Ranking mutations in a minibinder against a Lachnospiraceae DUF1653 protein

The chemical problem at this site is that exposed hydrophobic side chains on the target's strands lie among charged groups and open stretches of backbone. A binder has to cover the greasy parts while compensating the polar groups for any water it displaces. The target is a DUF1653 domain-containing protein from Lachnospiraceae, possibly just one domain of the full protein.

Target sequence: METLKRNFTSGDIVKHFKRETVDRNSSTYLYKIIGVATHTETREPMMVYQALYGDCQIYVRPYEMFMEKVDTKKYPDIKQLYRFEKIKLSEKEKENINITYGIDL

The starting 69-residue minibinder: MKFKDLSPERKAQKRRLLKSLKAMLKGDEKFVDDDGEEIPAGLNEELLAENAKYVFTPDELEQLIKEDE

A model of the two together, with the target as the first chain:
Amino acid sequence: METLKRNFTSGDIVKHFKRETVDRNSSTYLYKIIGVATHTETREPMMVYQALYGDCQIYVRPYEMFMEKVDTKKYPDIKQLYRFEKIKLSEKEKENINITYGIDL
Amino acid sequence: MKFKDLSPERKAQKRRLLKSLKAMLKGDEKFVDDDGEEIPAGLNEELLAENAKYVFTPDELEQLIKEDE
């Protein structure tokens, strides 16, 4: 079995699959993992993450849905396999996000 | 960079982020995922206590809490 299991921890940076569709000079479709929370009513784990662009909004998605592969019927031209994939940013990229949005990475 | 040095737009953004986190904990507000689907509120309080440091610097959190009291 491969060791490529996808573990996300708080502080990890991920790219959404739609990042392929935008100019890579920006942080559009990059997110910082905040953590996993438990939904008090459904009790399912929920991934909480913050956009590193725009208004830097905090989003929530069921953990299993966050981990899903891209729907290739809906998005036949997308090359990324998973909806969200980890990415490492250079120090310059982290600095640019910090200057632009006030977010420490 | 300290909170006081942020632009008015960035300060407003930080205030909205804190409100969103607190609303998640209280169950008072619906949230959305990155596709725009509404998620029922009702997340537990541990998220703010354990993970606020991934959203705010210590200075930002201190100043925002003072404003919100």

All structures and binding outcomes here come from computation, not from experimental measurement.

In the starting model, the binder's first helix runs past target Ile58 and Tyr101. A middle section of strands and loops follows target Val60, Arg61 and the stretch around His39, and the second helix lies over target Ile34. Each candidate is made from the best design so far, which I call the reference, and is compared with it.

R10D, in the first helix, scores below the starting design. Binder Arg10 rests against the ring of target Tyr101, whereas the Asp version has no reliably predicted binding position. Arginine has a long stem and a flat head that suit an aromatic neighbor, so the lost reach or the reversed charge may be responsible.

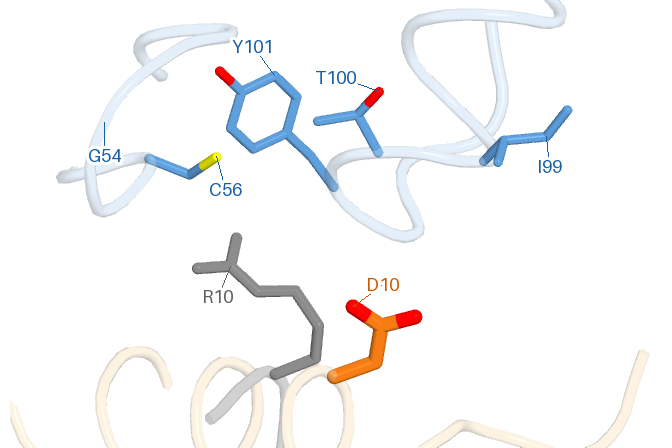
R10D laid onto the reference pose, with the old side chain in gray, the new one in orange, and target residues including Ile99, Thr100 and Tyr101 in blue. Only one of the repeated predictions is pictured each time, with dashes for its possible hydrogen bonds; the discussion ignores those that don't recur across predictions.

With D34S, in the loop after the binder's first strand, predicted affinity is about the same. Binder Asp34 hydrogen bonds to target His16 and Tyr49, touches Tyr31 and forms a salt bridge with Arg83. Serine gives up that bridge but keeps both tyrosines and adds target Tyr59, while binder Asp35 takes over the bond to His16. Other contacts come and go, and the trades seem to cancel. The reference keeps Asp34.

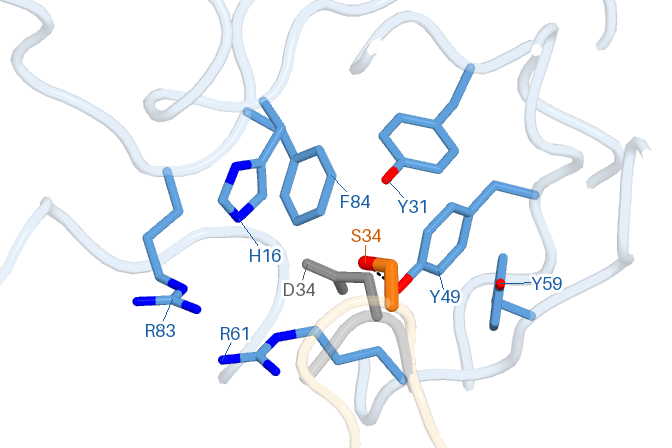
D34S among target residues including His16, Tyr31, Tyr49, Tyr59 and Arg83.

N51E, in the second helix, scores level with the reference. Like binder Asn51, the glutamate hydrogen bonds to target Ser10 and lies against Ile34, and it also reaches Gly35. Either polar side chain appears able to do this job, and the mutation is not carried forward.

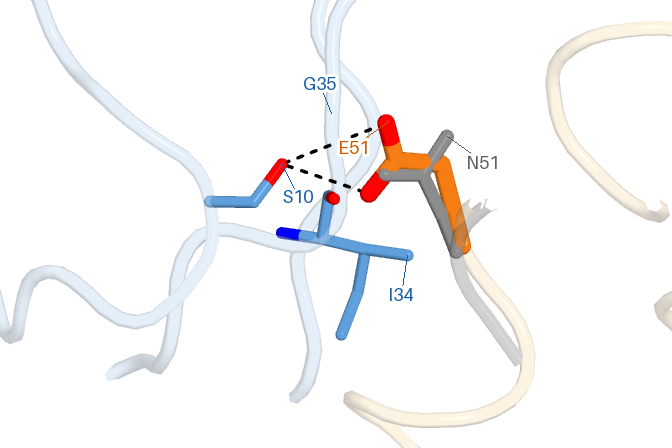
N51E beside target Ser10, Ile34 and Gly35.

L43K is expected to reduce affinity. From the loop before the second helix, binder Leu43 nestles among target Ala37, His39, Met46 and Val60. With lysine there, the placement of the binder becomes uncertain. A likely reason is that this mostly nonpolar pocket suits a branched hydrocarbon and offers little to repay the desolvation of an amine.

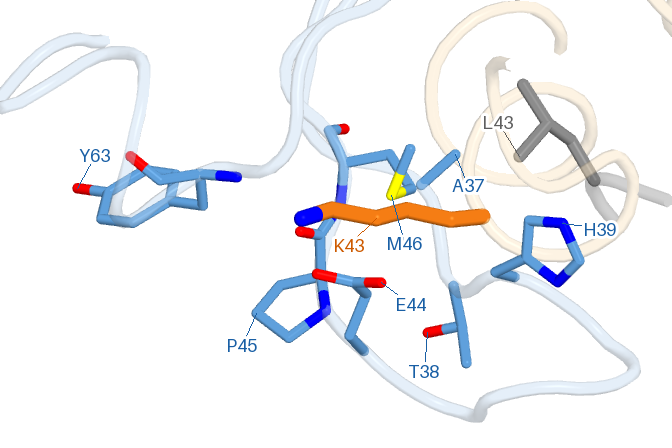
L43K superimposed on the reference pose, near target Ala37, His39 and Met46.

The L21K candidate is expected to be a weaker binder. Leu21, on the binder's first helix, covers target Ile58, and the lysine variant yields no dependable complex to inspect. Presumably a charged tip is a poor replacement in a contact between aliphatic side chains.

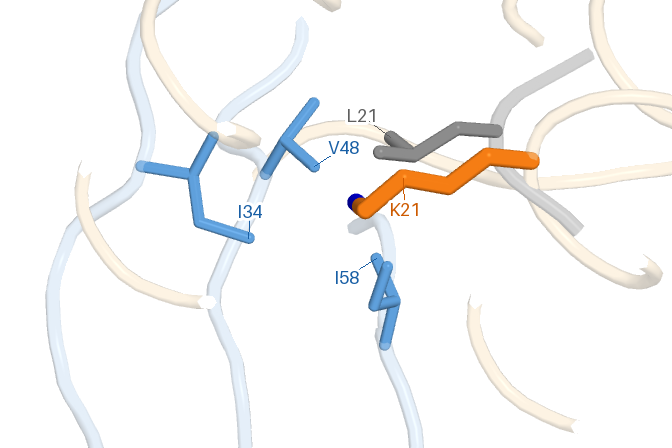
L21K overlaid on the reference pose, with target Ile34, Val48 and Ile58.

On the same helix, K14N makes the modelled interface deteriorate. Binder Lys14 donates a hydrogen bond to the backbone of target Gly102. Asparagine can also donate, but it is much shorter and may not span the gap. That remains an inference, since the variant's docking is too uncertain to read contacts from.

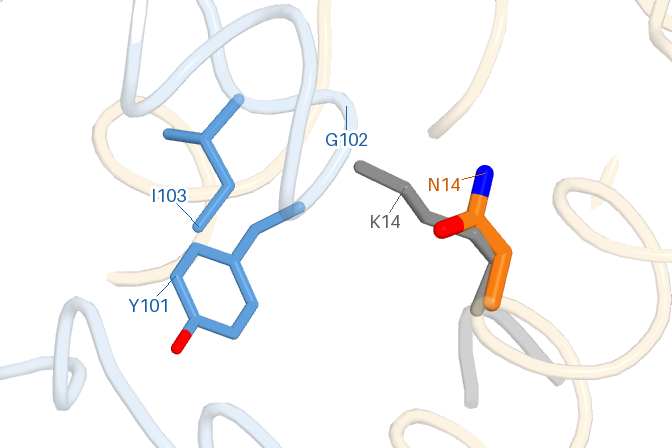
K14N placed on the reference pose, next to target Tyr101, Gly102 and Ile103.

D33E, in the first strand, is expected to hurt. Binder Asp33 both lies against target Arg61 and forms a salt bridge with it, while the Glu variant settles into no convincing arrangement. The charge is unchanged, which points to geometry: an extra methylene may push the carboxylate out of place and adds flexibility.

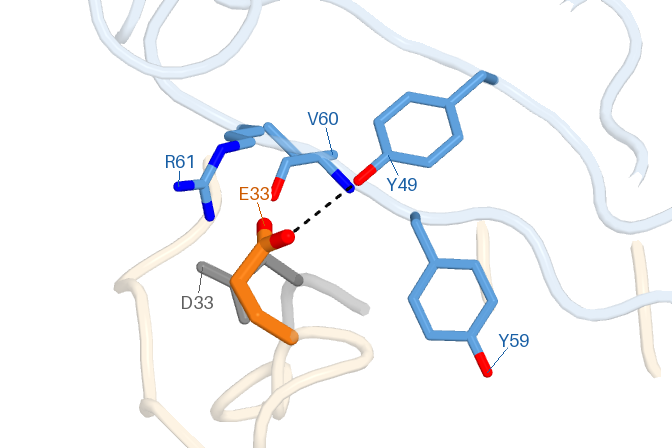
D33E with target Tyr49, Tyr59, Val60 and Arg61.

Y54W leaves the modelled interface about as good as before. Binder Tyr54, in the second helix, covers target Ser10 and Gly11 and bonds through its backbone to target Lys32. Tryptophan preserves all this and extends to target Ile34, but the bond from binder Asn51 to Ser10 disappears. There seems to be room for the larger ring without a net benefit, so Tyr54 stays.

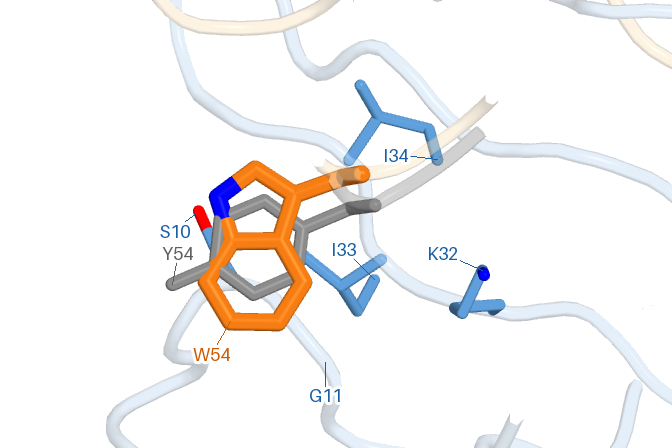
Y54W alongside target Ser10, Gly11, Lys32 and Ile34.

L43Y scores below the reference. The fit of binder Leu43 against target Ala37, His39, Met46 and Val60 gives way to a poorly defined complex. Tyrosine is bulky and rigid and ends in a hydroxyl. Taken with the lysine result, this suggests that the pocket prefers a compact side chain with no polar end.

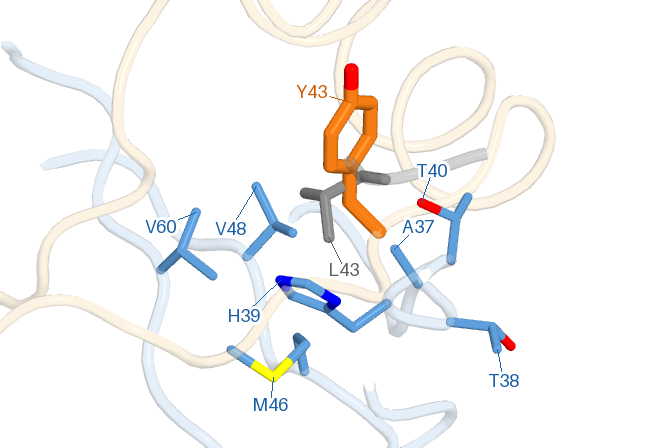
L43Y laid onto the reference pose, among target Ala37, His39, Met46 and Val60.

Affinity is expected to fall with D34P. Binder Asp34 engages target His16, Tyr31, Tyr49 and Arg83, but the proline variant cannot be placed with confidence. Since serine is tolerated here, loss of charge alone is an unlikely explanation. Proline also lacks a hydrogen-bonding side chain and may bend the loop away from its partners.

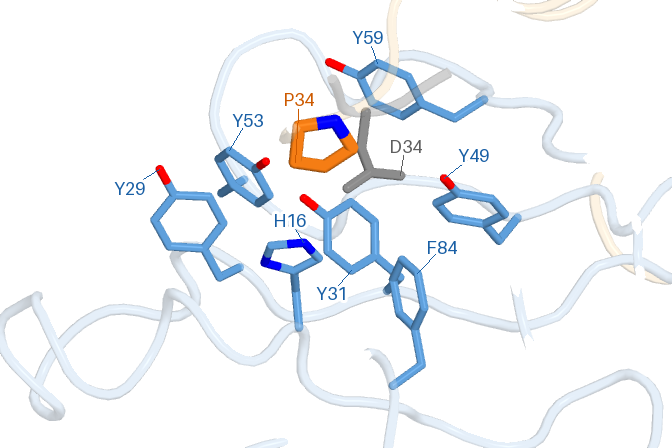
D34P surrounded by target residues including His16, Tyr31, Tyr49 and Tyr59.

V32K, in the first strand, is expected to enhance affinity. Binder Val32 touches target Tyr59 and pairs backbone to backbone with Val60, and lysine keeps only the pairing. Elsewhere, binder Arg10 and Asn44 gain hydrogen bonds to the backbones of target Tyr101 and Thr38, respectively. The local contacts do not explain the gain, so the effect may be indirect. This candidate becomes the reference.

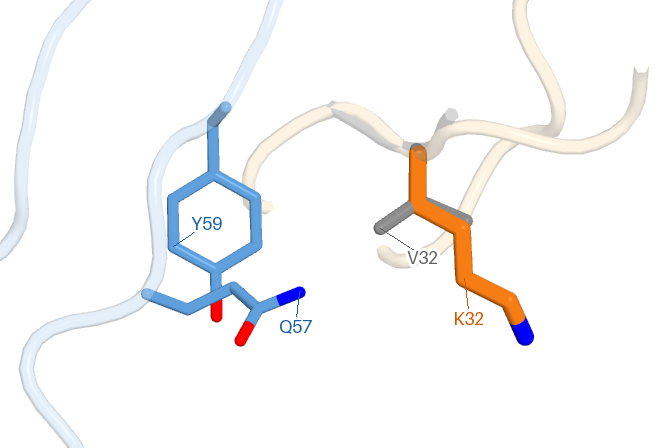
V32K near target Gln57 and Tyr59.

L43Y, now on the background carrying V32K, scores far below the reference. Binder Leu43 still occupies the pocket formed by target Ala37, His39, Met46 and Val60, and tyrosine again leaves the binding mode unresolved. The change in the strand apparently does nothing to make room for a ring here.

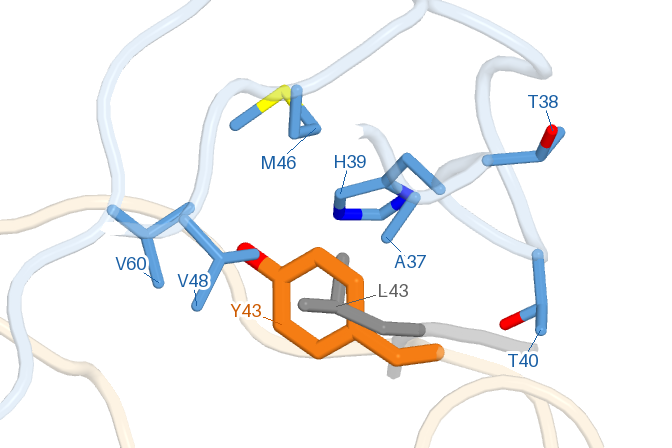
L43Y with target Ala37, His39, Met46, Val48 and Val60.

With G42D, the modelled interface deteriorates. In the same binder loop, Gly42 uses its backbone to hydrogen bond with target Thr40. Aspartate retains that bonding and adds side-chain contact with Thr40, but it brings a negative charge close to target Glu41. Binder Asn44 also loses packing and a hydrogen bond at target Thr38. Repulsion and a disturbed loop plausibly outweigh the added contact.

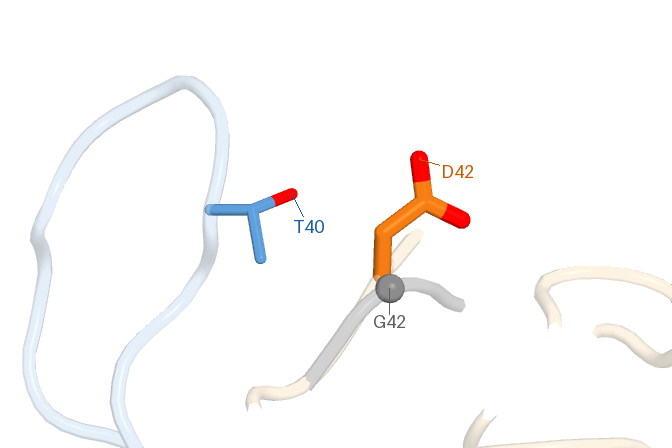
G42D next to target Thr40.

The K26P candidate is expected to be a much stronger binder. Binder Lys26, in the loop after the first helix, has no persistent contact with the target, and proline only grazes target Thr40. Farther away, packing appears between binder Arg10 and target Gly102, binder Leu47 and target Thr38, and binder Asn51 and target Gly35, while some hydrogen bonds to the target backbone are lost. So light a touch hardly accounts for so large a gain. My inference is that proline restricts the loop to a shape that presents the rest of the interface well. The reference now carries K26P/V32K.

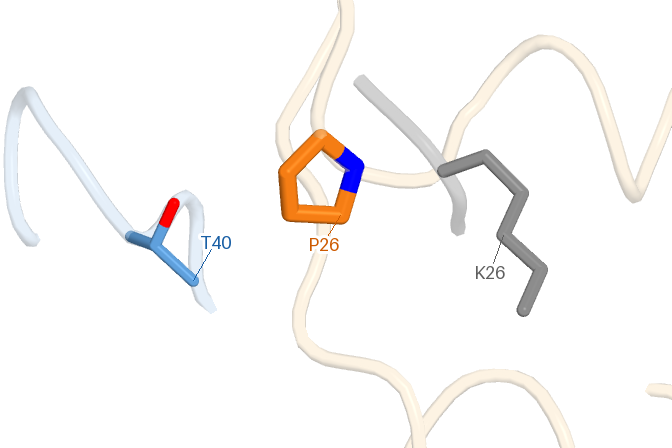
K26P shown with target Thr40.

Q13F, in the first helix, improves the modelled interface. In the current reference, binder Gln13 hydrogen bonds to the backbone of target Tyr101. Phenylalanine exchanges that bond for packing against target Cys56 and Ile103. Covering these nonpolar side chains is probably worth more than a hydrogen bond that water could also supply. The mutation joins K26P/V32K in the reference.

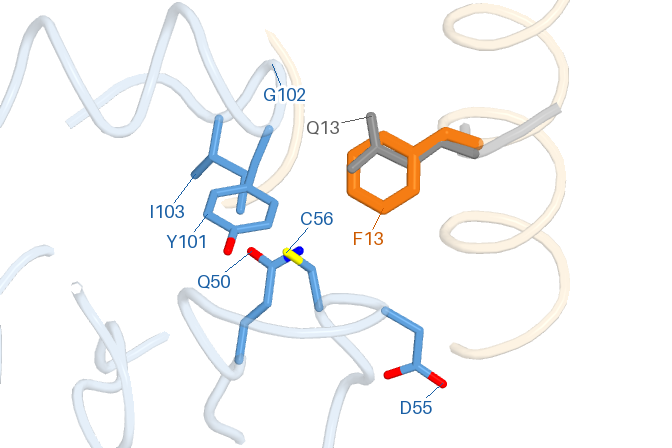
Q13F among target residues including Asp55, Cys56, Tyr101 and Ile103.

L17V is expected to reduce affinity sharply. Both leucine and valine at this first-helix position touch target Ile58, but distant contacts vanish: binder Asp34 with target Tyr31, binder Leu48 with target Ala37, and binder Tyr54 with target Ile34. Valine is shorter, and its beta branch is less comfortable in a helix, so it may alter how the whole binder sits. Leu17 is retained.

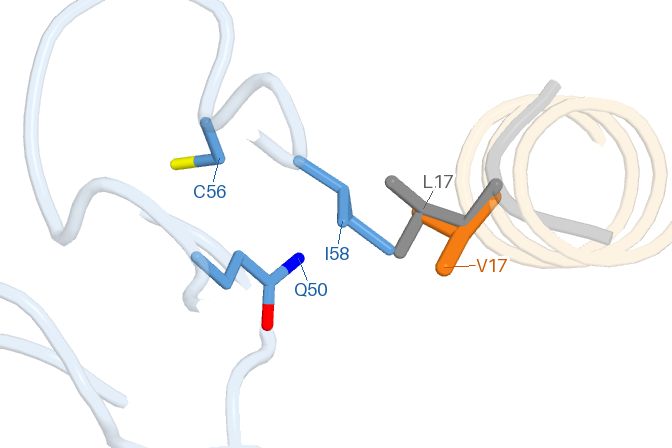
L17V beside target Gln50, Cys56 and Ile58.

P26H scores far below the reference. The faint contact of binder Pro26 with target Thr40 goes, and histidine finds no lasting partner on the target. In the binder's second helix, Leu47 moves from target Ala37 and Thr38 to Val48, and Leu48 loses Ala37, although hydrogen bonds form elsewhere. Both lysine and histidine trail proline by a wide margin, which fits the idea that this position acts through loop shape.

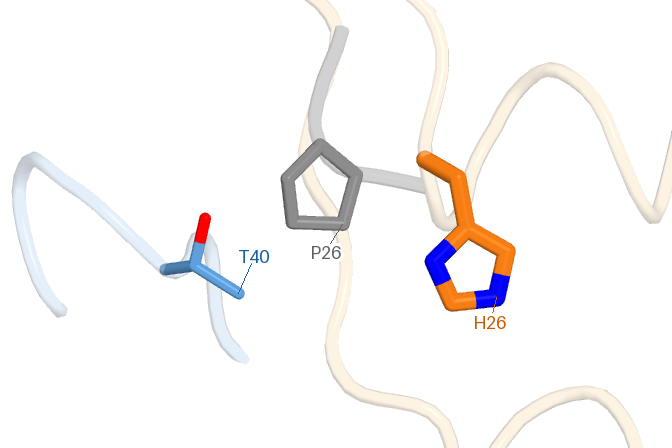
P26H shown with target Thr40.

The best design overall is Q13F/K26P/V32K, which scores far above the start and has a confidently predicted interface.

Its sequence: MKFKDLSPERKAFKRRLLKSLKAMLPGDEKFKDDDGEEIPAGLNEELLAENAKYVFTPDELEQLIKEDE

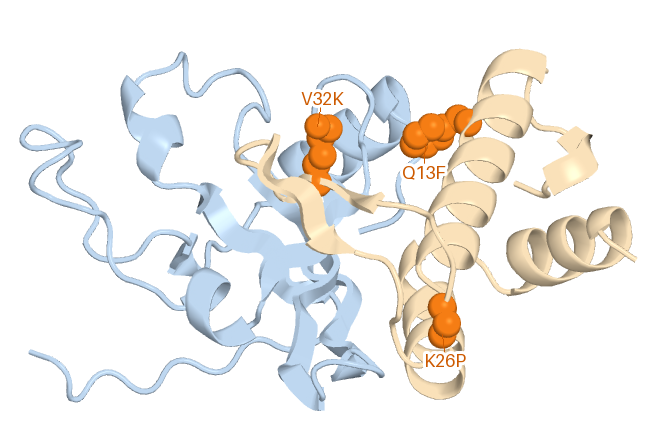
The whole final complex, with the target in pale blue, the binder in pale orange and the Q13F/K26P/V32K side chains as orange spheres.

Against this target, the predictions favor a first helix with a hydrophobic face: binder Leu17 and Leu21 on target Ile58, and Phe13 on target Cys56 and Ile103. Binder Met24 extends that face to target Val48 and Val60, although no candidate tests it. The long basic side chains of binder Arg10 and Lys14, reaching the region of target Tyr101 and Gly102, are preferred over the shorter replacements tried.

In the middle of the binder, they favor proline at 26, lysine over valine at 32, a short acid at 33 for target Arg61, and leucine at 43 for the pocket by target Met46 and Val60. There is more freedom at binder position 34, where Asp or Ser can bond to target Tyr49, and in the second helix, where Asn or Glu at 51 and Tyr or Trp at 54 score alike. The changes predicted to weaken binding, and so the ones to avoid, include lysine in the hydrophobic contacts at 21 and 43, tyrosine at 43, the shorter valine at 17, proline at 34, loss of proline at 26, and an acid at 42 beside target Glu41.